The starting design was an antibody Fv directed at a CopG-like ribbon-helix-helix domain-containing protein from Cyanobacteriota.

Target sequence: MIKTATRENQVKLTVSVPPSLHVLLRSWALCEGRELTSVVLQCVELSIRQLKSNGSIPSAAIRNYETACDERLAIGGL

Starting design: VH: QVQLQQSGADLVRPGASVKLSCTASGFDIKYYLMHWVKQRPEQGLEWIGRIDAYKGDAKYAPKFQDKATLTADTSSNTAYLQLSSLTSEDTAVYYCGRIGASGSWGQGTTLTVSS VL: DIVMTQSQKLMSTSVGDRVSITCKASQIVEKILAWYQQKPGQSPKPLIYLASFRQTGVPDRFTGSGSGTDFTLTINNVQSDDLADYFCLQHFSLPVTFGAGTKLELK

The two are predicted to dock like this:
Amino acid sequence: MIKTATRENQVKLTVSVPPSLHVLLRSWALCEGRELTSVVLQCVELSIRQLKSNGSIPSAAIRNYETACDERLAIGGL
Amino acid sequence: QVQLQQSGADLVRPGASVKLSCTASGFDIKYYLMHWVKQRPEQGLEWIGRIDAYKGDAKYAPKFQDKATLTADTSSNTAYLQLSSLTSEDTAVYYCGRIGASGSWGQGTTLTVSS
Amino acid sequence: DIVMTQSQKLMSTSVGDRVSITCKASQIVEKILAWYQQKPGQSPKPLIYLASFRQTGVPDRFTGSGSGTDFTLTINNVQSDDLADYFCLQHFSLPVTFGAGTKLELK
């Protein structure tokens, strides 16, 4: 019940990667007892954080992101 | 640097419920499976279950399916174990942690269920 | 459920010895096997992951070996600080299951 509603707040993203990168990500997940998707998510979010801080992401994209975050806070509370 | 701080010892009566907490520092639980384990003297270690804190998806050992509920709050970096309908068999030390290369475990929470 | 068997419950040793602790799985777990150390009143401390890789900060006198169903933790040049309980665990298949432990004590 509650987990179904939580899942609807997540969006799947599909990307093709080189086989060597797939091996590395899979091995990393295995070493840490993690799911592959969790390792990928961490890498993406850390990279985005860095790219935001060094100005590599266009300001229009940042504005859209910040608008979506503000709407979520205004509607859902925290 | 990495630390898992578990809630303090608790003494409860049979039939009650309890919610144990496990707060992580030095890593983000969003990216890891958080495991819970029960340890009783002379009976060893039993896996209760694990939760994916991002998905909110938990898996349980069959014997704990109707006893335990795992939840997590990524904003407070805290995992929770709720135990219901407590009996003397639930008297144990409960640990939270990660398995694998980044393995780390909390200090444990002693739960005593006594009439 | 995969049963993890540590056939030796207690092993007596002397400082400087070489000790081997065995763990057998009732089904193949590949290399998804870990070793833990626990001293009285303390939480379990991870030693080995994926059967043979040492956790950060674990001395190289601890070595793990094996694959499939038969696993060994070897402690070379035993120190007094190594006197503890040692558990294997598998997380290849749910539920995660543990050996009953092997206590290492001084002769």
């Amino acid at each position: 019940m509650i987990k179904t509603a939580t899942r609807e707040n997540q969006v799947k993203l599909t990307v093709s990667v080189p086989p060597s990168l797939h091996v590395l990500l899979r091995s990393w997940a295995l070493c840490e007892g993690r799911e592959l998707t969790s390792v990928v998510l961490q890498c993406v979010e850390l990279s985005i954080r860095q790219l935001k801080s060094n100005g590599s992401i266009p300001s229009a994209a940042i504005r859209n992101y910040e608008t979506a975050c503000d709407e979520r806070l205004a509607i859902g509370g925290l | 640097q990495v630390q898992l701080q578990q809630s303090g010892a608790d003494l409860v009566r049979p039939g009650a419920s309890v919610k144990l907490s496990c707060t992580a520092s030095g890593f983000d639980i969003k990216y890891y499976l958080m495991h819970w384990v029960k340890q009783r003297p002379e009976q060893g270690l039993e896996w209760i279950g694990r939760i994916d804190a991002y998905k909110g998806d938990a898996k349980y050992a069959p014997k704990f399916q109707d006893k335990a509920t795992l939840t997590a709050d990524t904003s407070s970096n805290t995992a929770y174990l709720q135990l219901s309908s407590l009996t003397s068999e639930d008297t144990a030390v409960y640990y939270c942690g990660r398995i694998g290369a980044s393995g780390s475990w909390g200090q444990g929470t002693t739960l005593t269920v006594s009439s | 459920d995969i049963v993890m068997t540590q056939s030796q419950k207690l092993m007596s040793t002397s400082v400087g010895d070489r000790v081997s602790i065995t763990c057998k799985a009732s089904q193949i777990v590949e290399k998804i096997l870990a070793w833990y150390q626990q001293k009285p009143g303390q939480s379990p401390k991870p030693l080995i992951y994926l059967a043979s890789f040492r956790q950060t900060g674990v001395p190289d006198r601890f070595t793990g070996s094996g694959s499939g169903t038969d696993f060994t933790l070897t402690i070379n040049n035993v120190q007094s600080d190594d006197l503890a309980d040692y558990f294997c665990l598998q997380h290849f298949s749910l539920p995660v299951t543990f050996g009953a432990g092997t206590k290492l004590e001084l002769k």

Residues are numbered sequentially along each chain, not by an antibody scheme. All structures and binding outcomes here came from computational prediction, and none was measured.

The heavy chain made most of the contacts. In CDR-H1, Y31 lay against target L41, Q42 and E45, K30 formed a salt bridge with E45, and Y32 rested on R34. CDR-H2 surrounded target E35 with R50, D52 and K55, while Y54 reached Q10 and L41. In CDR-H3, A101 and S102 met target C31 and E32. Light-chain I32, Y49 and L50 covered target L30 and C31. This design was the first reference, the best so far against which edits were judged.

## Round 1

The edits were heavy-chain D52->N/G56->A. D52 had held its negative charge close to target E35, and G56 had made no lasting contact.

The variant was predicted to bind more tightly and became the reference. N52 hydrogen-bonded to E35, and A56 grazed target R7. Heavy-chain L33 settled against E35, while S102 traded a hydrogen bond to target E32 for packing. Replacing a repelling carboxylate with an amide donor probably helped, though neither edit was tested alone.

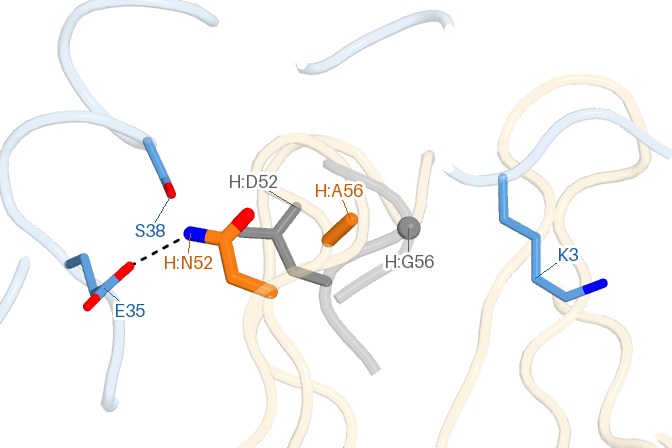
Heavy-chain D52->N/G56->A near target K3, E35 and S38, with old side chains gray, new ones orange and target residues blue. Each close-up shows one of several predicted models, with close polar atoms joined by dashes; the text follows the consensus of the predictions, so the two can differ.

## Round 2

Heavy-chain Y31->N/Y54->T replaced two tyrosines. Besides its packing, Y31 had made a hydrogen bond to target E45 and a backbone hydrogen bond to R34. Y54 had lain against Q10 and L41, with a backbone hydrogen bond to Q10.

Predicted binding was far weaker, and the reference stood. The antibody could not be placed reliably. Losing both rings around target L41 may have removed too much buried surface.

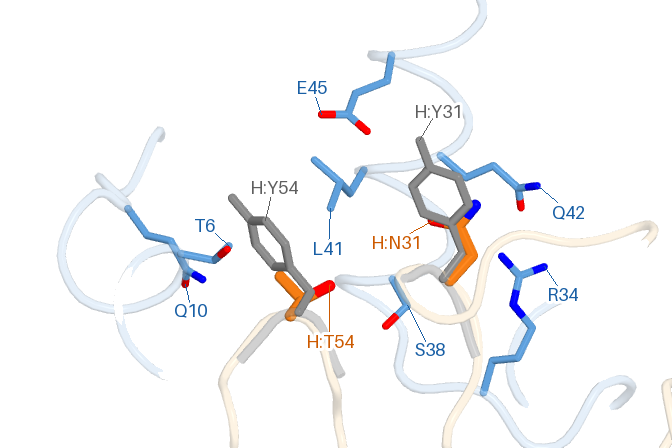
Heavy-chain Y31->N/Y54->T laid onto the reference pose, with target T6, Q10, R34, S38, L41, Q42 and E45.

## Round 3

Heavy-chain Y54->N was paired with light-chain K31->N. The tyrosine had touched target Q10 and L41, whereas the lysine had no stable contact.

Binding was predicted to be about the same, so neither edit was kept. Heavy-chain N54 retained the backbone hydrogen bond to Q10 without the packing, and light-chain N31 stayed clear of the target. The ring at 54 thus seemed dispensable, pointing to heavy-chain Y31 as the likelier loss in round 2.

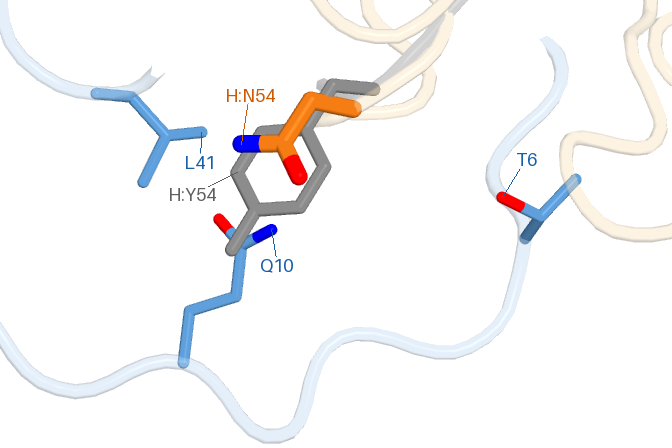
Heavy-chain Y54->N with target T6, Q10 and L41.

## Round 4

Next came heavy-chain Y32->R/I99->T. Y32 had rested on target R34, and I99 had only brushed E32 and G33.

This pair was predicted to bind far more weakly and was dropped. Heavy-chain R32 gained a salt bridge and a backbone hydrogen bond with target E32, but lay against the like-charged R34. T99 remained marginal, and heavy-chain A101 and S102 lost their packing. Repulsion and a loosened CDR-H3 may have outweighed the new bonds.

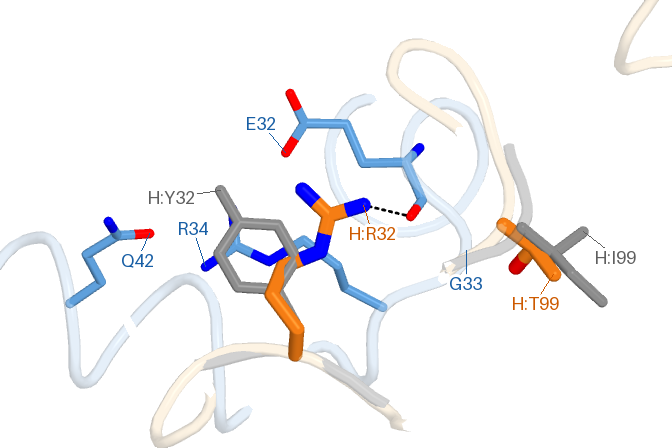
Heavy-chain Y32->R/I99->T with target E32, G33, R34 and Q42.

## Round 5

Heavy-chain Y31->D/Y32->G changed the neighbouring rings that had covered target L41, Q42, E45 and R34.

The prediction was for much weaker binding, and the edits were discarded. No dependable pose emerged. Glycine offered no side chain to R34, and aspartate would have brought negative charge toward E45, so either could have contributed.

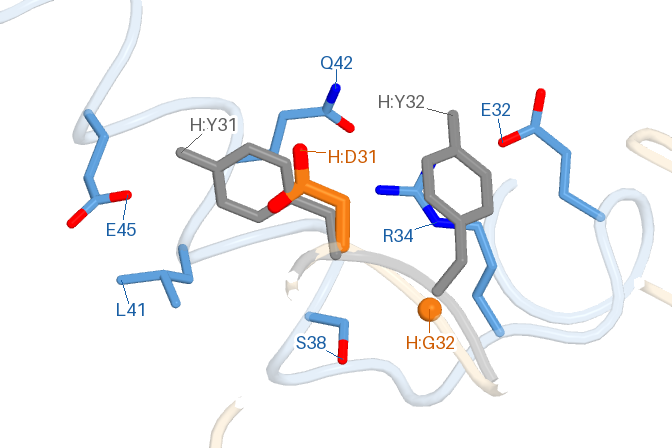
Heavy-chain Y31->D/Y32->G laid onto the reference pose, with target E32, R34, S38, L41, Q42 and E45.

## Round 6

The edits were heavy-chain Y31->F/A101->I. Y31 had hydrogen-bonded to target E45. A101 had nestled against C31 and E32, its backbone bonded to that of C31.

The variant was predicted to bind more weakly and was not kept. F31 preserved the packing and backbone bond but had no hydroxyl for E45. I101 kept alanine's contacts, yet heavy-chain S102 lost its packing against target E32, and light-chain L50 let go of L30. The missing hydroxyl, crowding by isoleucine, or both could explain the decline.

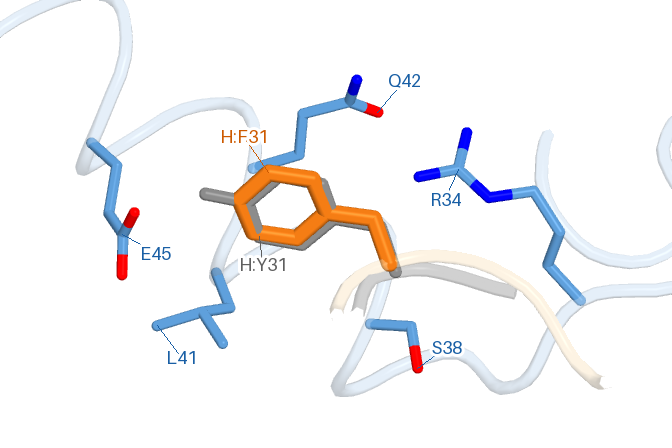
Heavy-chain Y31->F with target R34, S38, L41, Q42 and E45.

## Round 7

In heavy-chain L33->N/I99->H, the leucine had lain against target E35 and the isoleucine had skimmed E32 and G33.

Weaker binding was predicted, leaving the reference in place. Both new side chains made only glancing contact. Heavy-chain N52 gained a hydrogen bond to target S38, but A101 and S102 lost their packing. That loss had also accompanied the I99 edit in round 4, suggesting that isoleucine helped position CDR-H3.

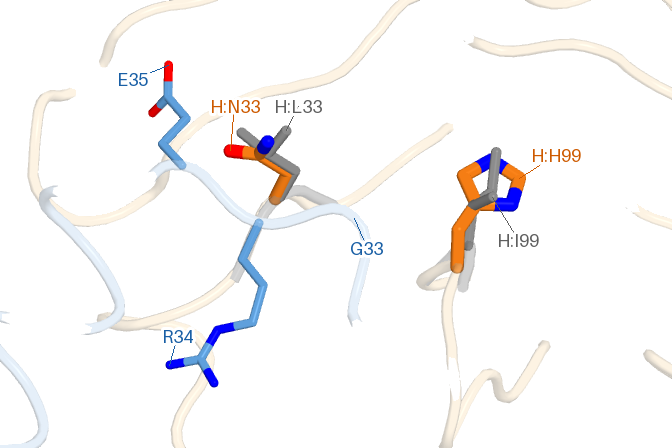
Heavy-chain L33->N/I99->H with target G33, R34 and E35.

## Round 8

This round tried heavy-chain D28->L/S102->G. D28 had no persistent contact, while S102 had leaned on target E32 and hydrogen-bonded to its backbone.

The design was predicted to bind more tightly and became the reference, carrying these edits along with those of round 1. Neither L28 nor G102 touched the target consistently, so the contacts did not explain the gain. Glycine may have eased the shape of CDR-H3, or removing aspartate may have suited this acidic surface.

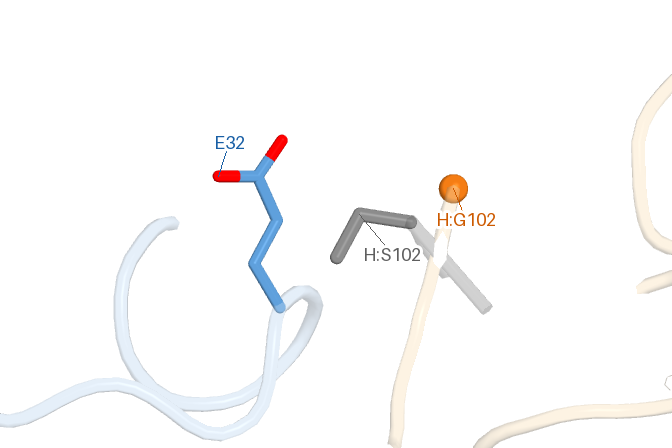
Heavy-chain S102->G with target E32.

## Round 9

Heavy-chain Y31->D/N52->E replaced the tyrosine bonded to target E45 and the asparagine bonded to E35.

The variant was expected to bind far more weakly and was set aside. Its position on the target was uncertain. Each edit would have turned a hydrogen-bond donor facing a glutamate into a negative charge, making repulsion a likely cause.

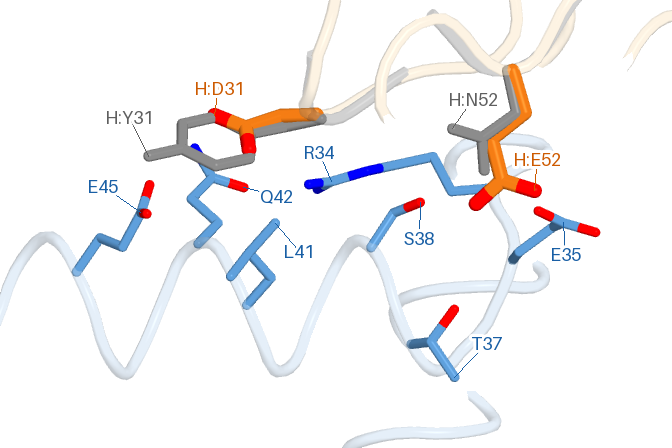
Heavy-chain Y31->D/N52->E laid onto the reference pose, with target R34, E35, T37, S38, L41, Q42 and E45.

## Round 10

Heavy-chain L33->M came with light-chain L50->Y. These leucines had touched target E35 and the L30 and C31 patch, respectively.

Modelled binding was weaker, and the reference held. M33 still lay against E35, but Y50 reached only C31. A flat ring may have fitted target L30 less well than branched leucine, although a cost from methionine could not be excluded.

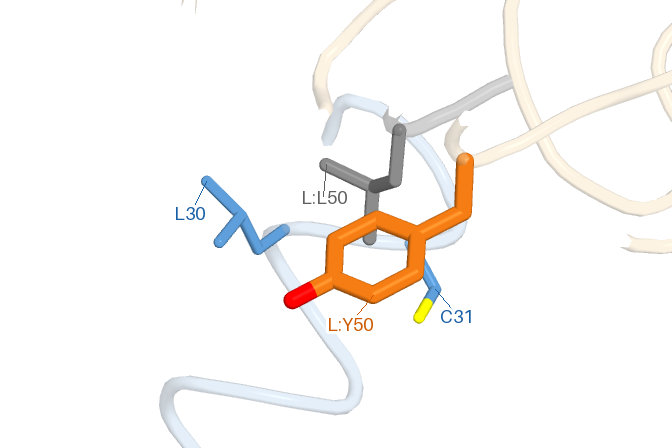
Light-chain L50->Y with target L30 and C31.

## Round 11

Light-chain I32->V/Y49->F trimmed two side chains that had contacted target L30 and C31, respectively.

Predicted binding was essentially unchanged, and the edits were not adopted. V32 only grazed L30, while F49 still covered C31. Neither the extra methyl group nor the hydroxyl appeared to matter much.

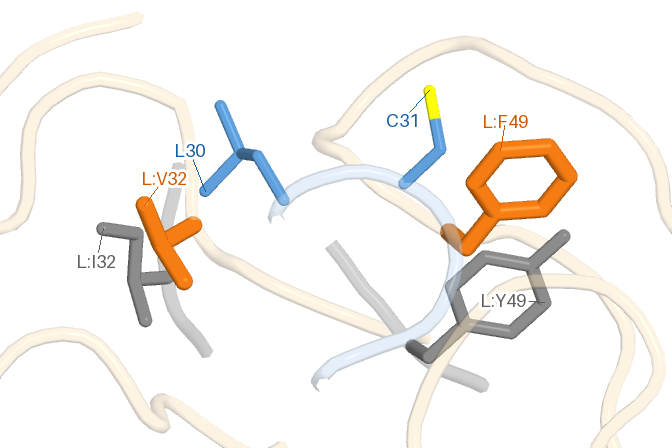
Light-chain I32->V/Y49->F with target L30 and C31.

## Round 12

The edits were heavy-chain Y31->W/L33->S. Y31 had spanned target L41, Q42 and E45, and L33 had flanked E35.

Binding was predicted to be far weaker, so the pair was dropped. W31 kept the packing and added a backbone hydrogen bond to target S38, but lost the bond to E45. S33 no longer reached E35. Heavy-chain Y54 moved from Q10 toward E35, T37 and S38, and K55 lost a hydrogen bond it had made to T37 in the reference. A larger ring and a gap at 33 may together have displaced CDR-H2.

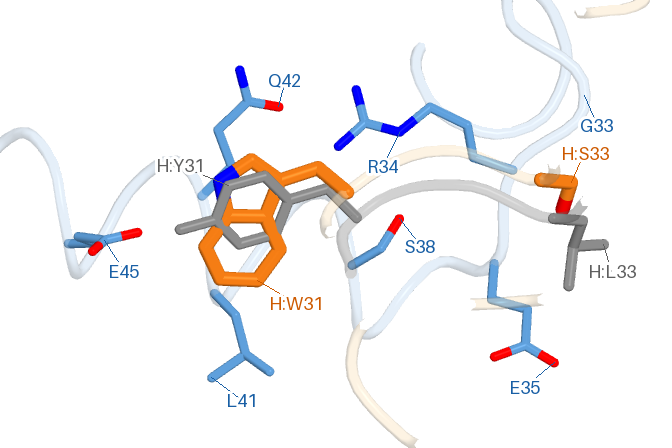
Heavy-chain Y31->W/L33->S with target G33, R34, E35, S38, L41, Q42 and E45.

## Round 13

Heavy-chain Y32->V/N52->P altered the ring on target R34 and the amide bonded to E35.

This variant was predicted to bind much more weakly and was not retained. V32 and P52 scarcely reached those partners. Heavy-chain Y54 gained contacts with target E35 and T37, and Y31 a backbone bond to S38, while K55 lost its bond to T37. Valine was probably too short to cover arginine, and proline could not donate a hydrogen bond.

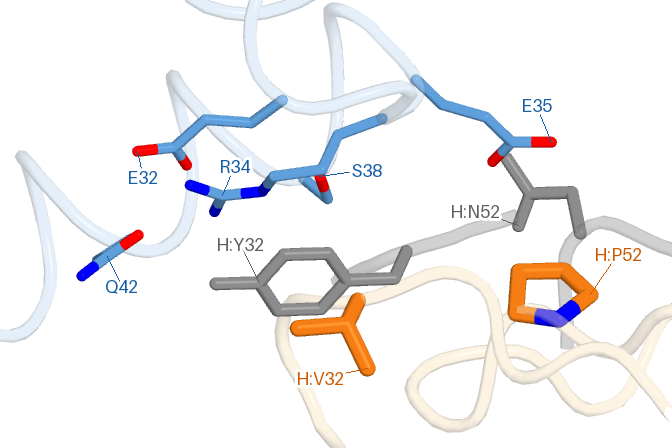
Heavy-chain Y32->V/N52->P with target E32, R34, E35, S38 and Q42.

## Round 14

Heavy-chain A56->G/D57->K followed. In the reference, A56 sat against target A5 and R7, and D57 lay near the like-charged E35.

No clear change in binding was predicted, and the reference remained. G56 just brushed R7, K57 found no regular partner, and heavy-chain K55 lost its bond to target T37. Relief of repulsion may have offset the lost contacts, or both positions may have mattered little.

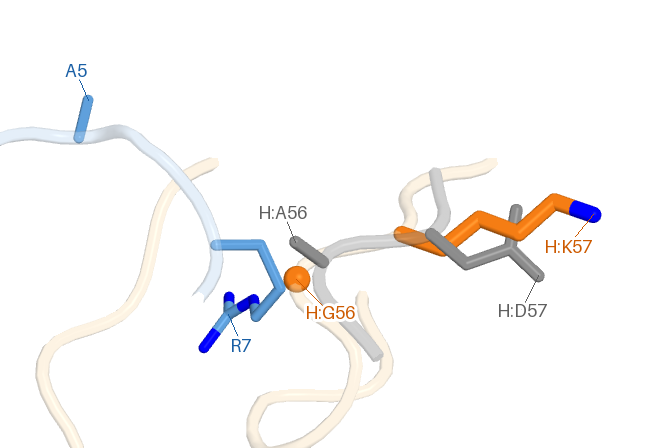
Heavy-chain A56->G/D57->K with target A5 and R7.

## Round 15

Heavy-chain R50->Y was combined with light-chain Y49->A. The arginine had formed a salt bridge with target E35, and the tyrosine had covered C31.

The combination was predicted to bind more weakly and was discarded. Heavy-chain Y50 hardly met E35, light-chain A49 lost the target, and light-chain L50 slipped off L30. Losing either the charge pair or the aromatic cover could have been responsible.

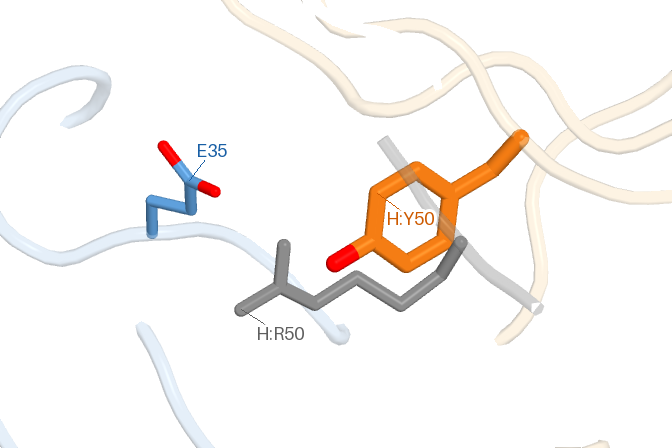
Heavy-chain R50->Y with target E35.

## Round 16

With heavy-chain Y32->M/K55->I, the residues replaced were the ring on target R34 and a lysine that had bonded to both E35 and T37.

Computed binding weakened, and neither edit went forward. M32 still lay along R34, but I55 contacted target Q10 instead. Heavy-chain Y54 gave up its backbone bond to Q10 and engaged E45. The lost salt bridge was a plausible cause, though methionine may also have been a poorer partner for arginine than a ring.

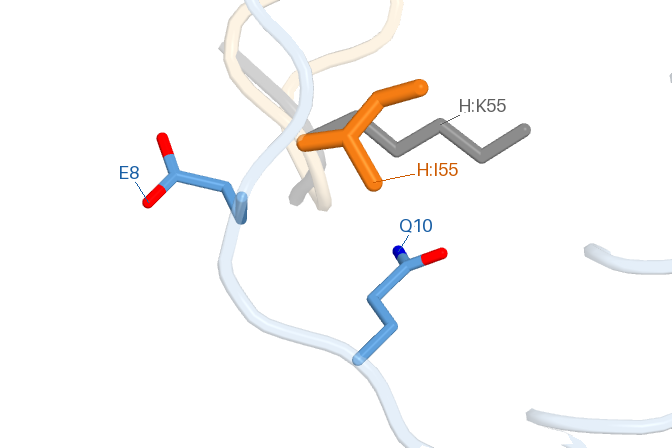
Heavy-chain K55->I with target E8 and Q10, the reference binder laid onto the new pose.

## Round 17

Heavy-chain A56->E/G100->K enlarged two small residues. A56 had touched target A5 and R7, and G100 had lain lightly against C31, E32 and G33.

Far weaker binding was predicted, and the reference was kept. E56 formed a salt bridge with R7, and K100 pressed against E32 and G33, but the pose shifted and heavy-chain K55 lost its bond to T37. There was probably too little room for a long side chain at 100.

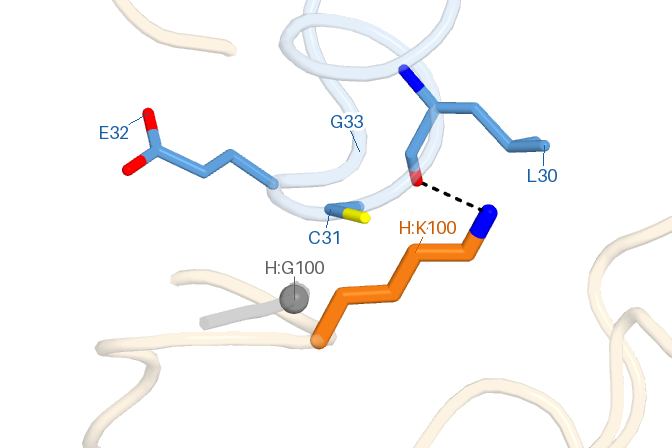
Heavy-chain G100->K with target L30, C31, E32 and G33.

## Round 18

The edits were heavy-chain Y32->S/G100->L. Y32 had covered target R34, and G100 had skirted C31 through G33.

The variant was predicted to bind far more weakly and was dropped. It had no well-defined pose. Serine would have left R34 uncovered and leucine may have crowded the target, in keeping with earlier rounds at both positions.

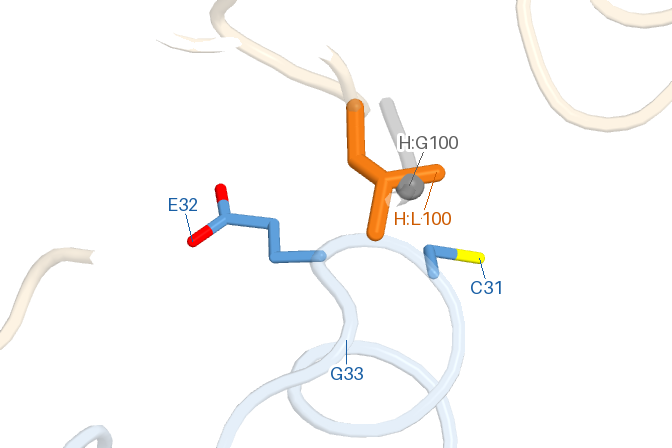
Heavy-chain G100->L with target C31, E32 and G33.

## The resulting design

The best design came from round 8 and carried heavy-chain D28->L/D52->N/G56->A/S102->G. It was predicted to bind far more tightly than the start, with moderate confidence in the modelled interface. That interface also included heavy-chain framework T71 against target T4 and A5.

Final design: VH: QVQLQQSGADLVRPGASVKLSCTASGFLIKYYLMHWVKQRPEQGLEWIGRINAYKADAKYAPKFQDKATLTADTSSNTAYLQLSSLTSEDTAVYYCGRIGAGGSWGQGTTLTVSS VL: DIVMTQSQKLMSTSVGDRVSITCKASQIVEKILAWYQQKPGQSPKPLIYLASFRQTGVPDRFTGSGSGTDFTLTINNVQSDDLADYFCLQHFSLPVTFGAGTKLELK

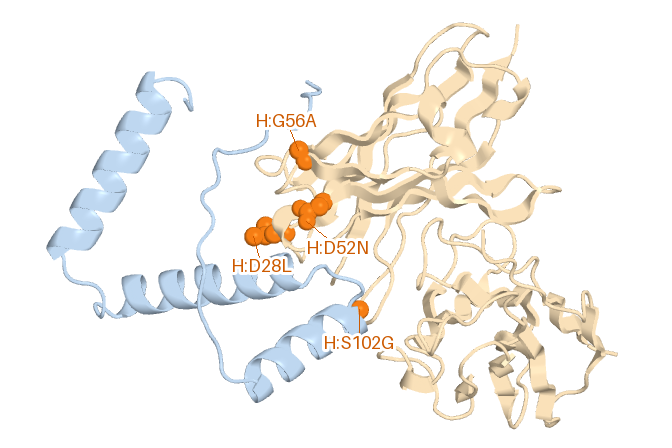
The final complex, with the target pale blue, the binder pale orange and side chains that differ from the start as orange spheres.

## What the target wants

Because edits came in pairs, preferences at single positions remained inferences. The predictions favored donors and positive charge around target E35, supplied by heavy-chain R50, N52 and K55, with L33 packed alongside. They also favored tyrosine at heavy-chain 31, covering target L41 and Q42 and bonding to E45 beside the K30 salt bridge, and tyrosine at 32 over target R34. Every variant that replaced either tyrosine was predicted to bind more weakly.

Against target C31 through G33, the predictions favored a compact CDR-H3, with heavy-chain G100, A101 and G102 following I99. Target L30 and C31 were best served by hydrophobic cover, with leucine at light-chain 50 and an aromatic ring at 49. Heavy-chain 54, 56 and 57 and light-chain 31 and 32 tolerated some change.

The predictions argued against acidic residues facing target E35 or E45, positive charge or short side chains beside R34, and bulk at heavy-chain 100. New salt bridges did not rescue variants in which the surrounding fit was disturbed.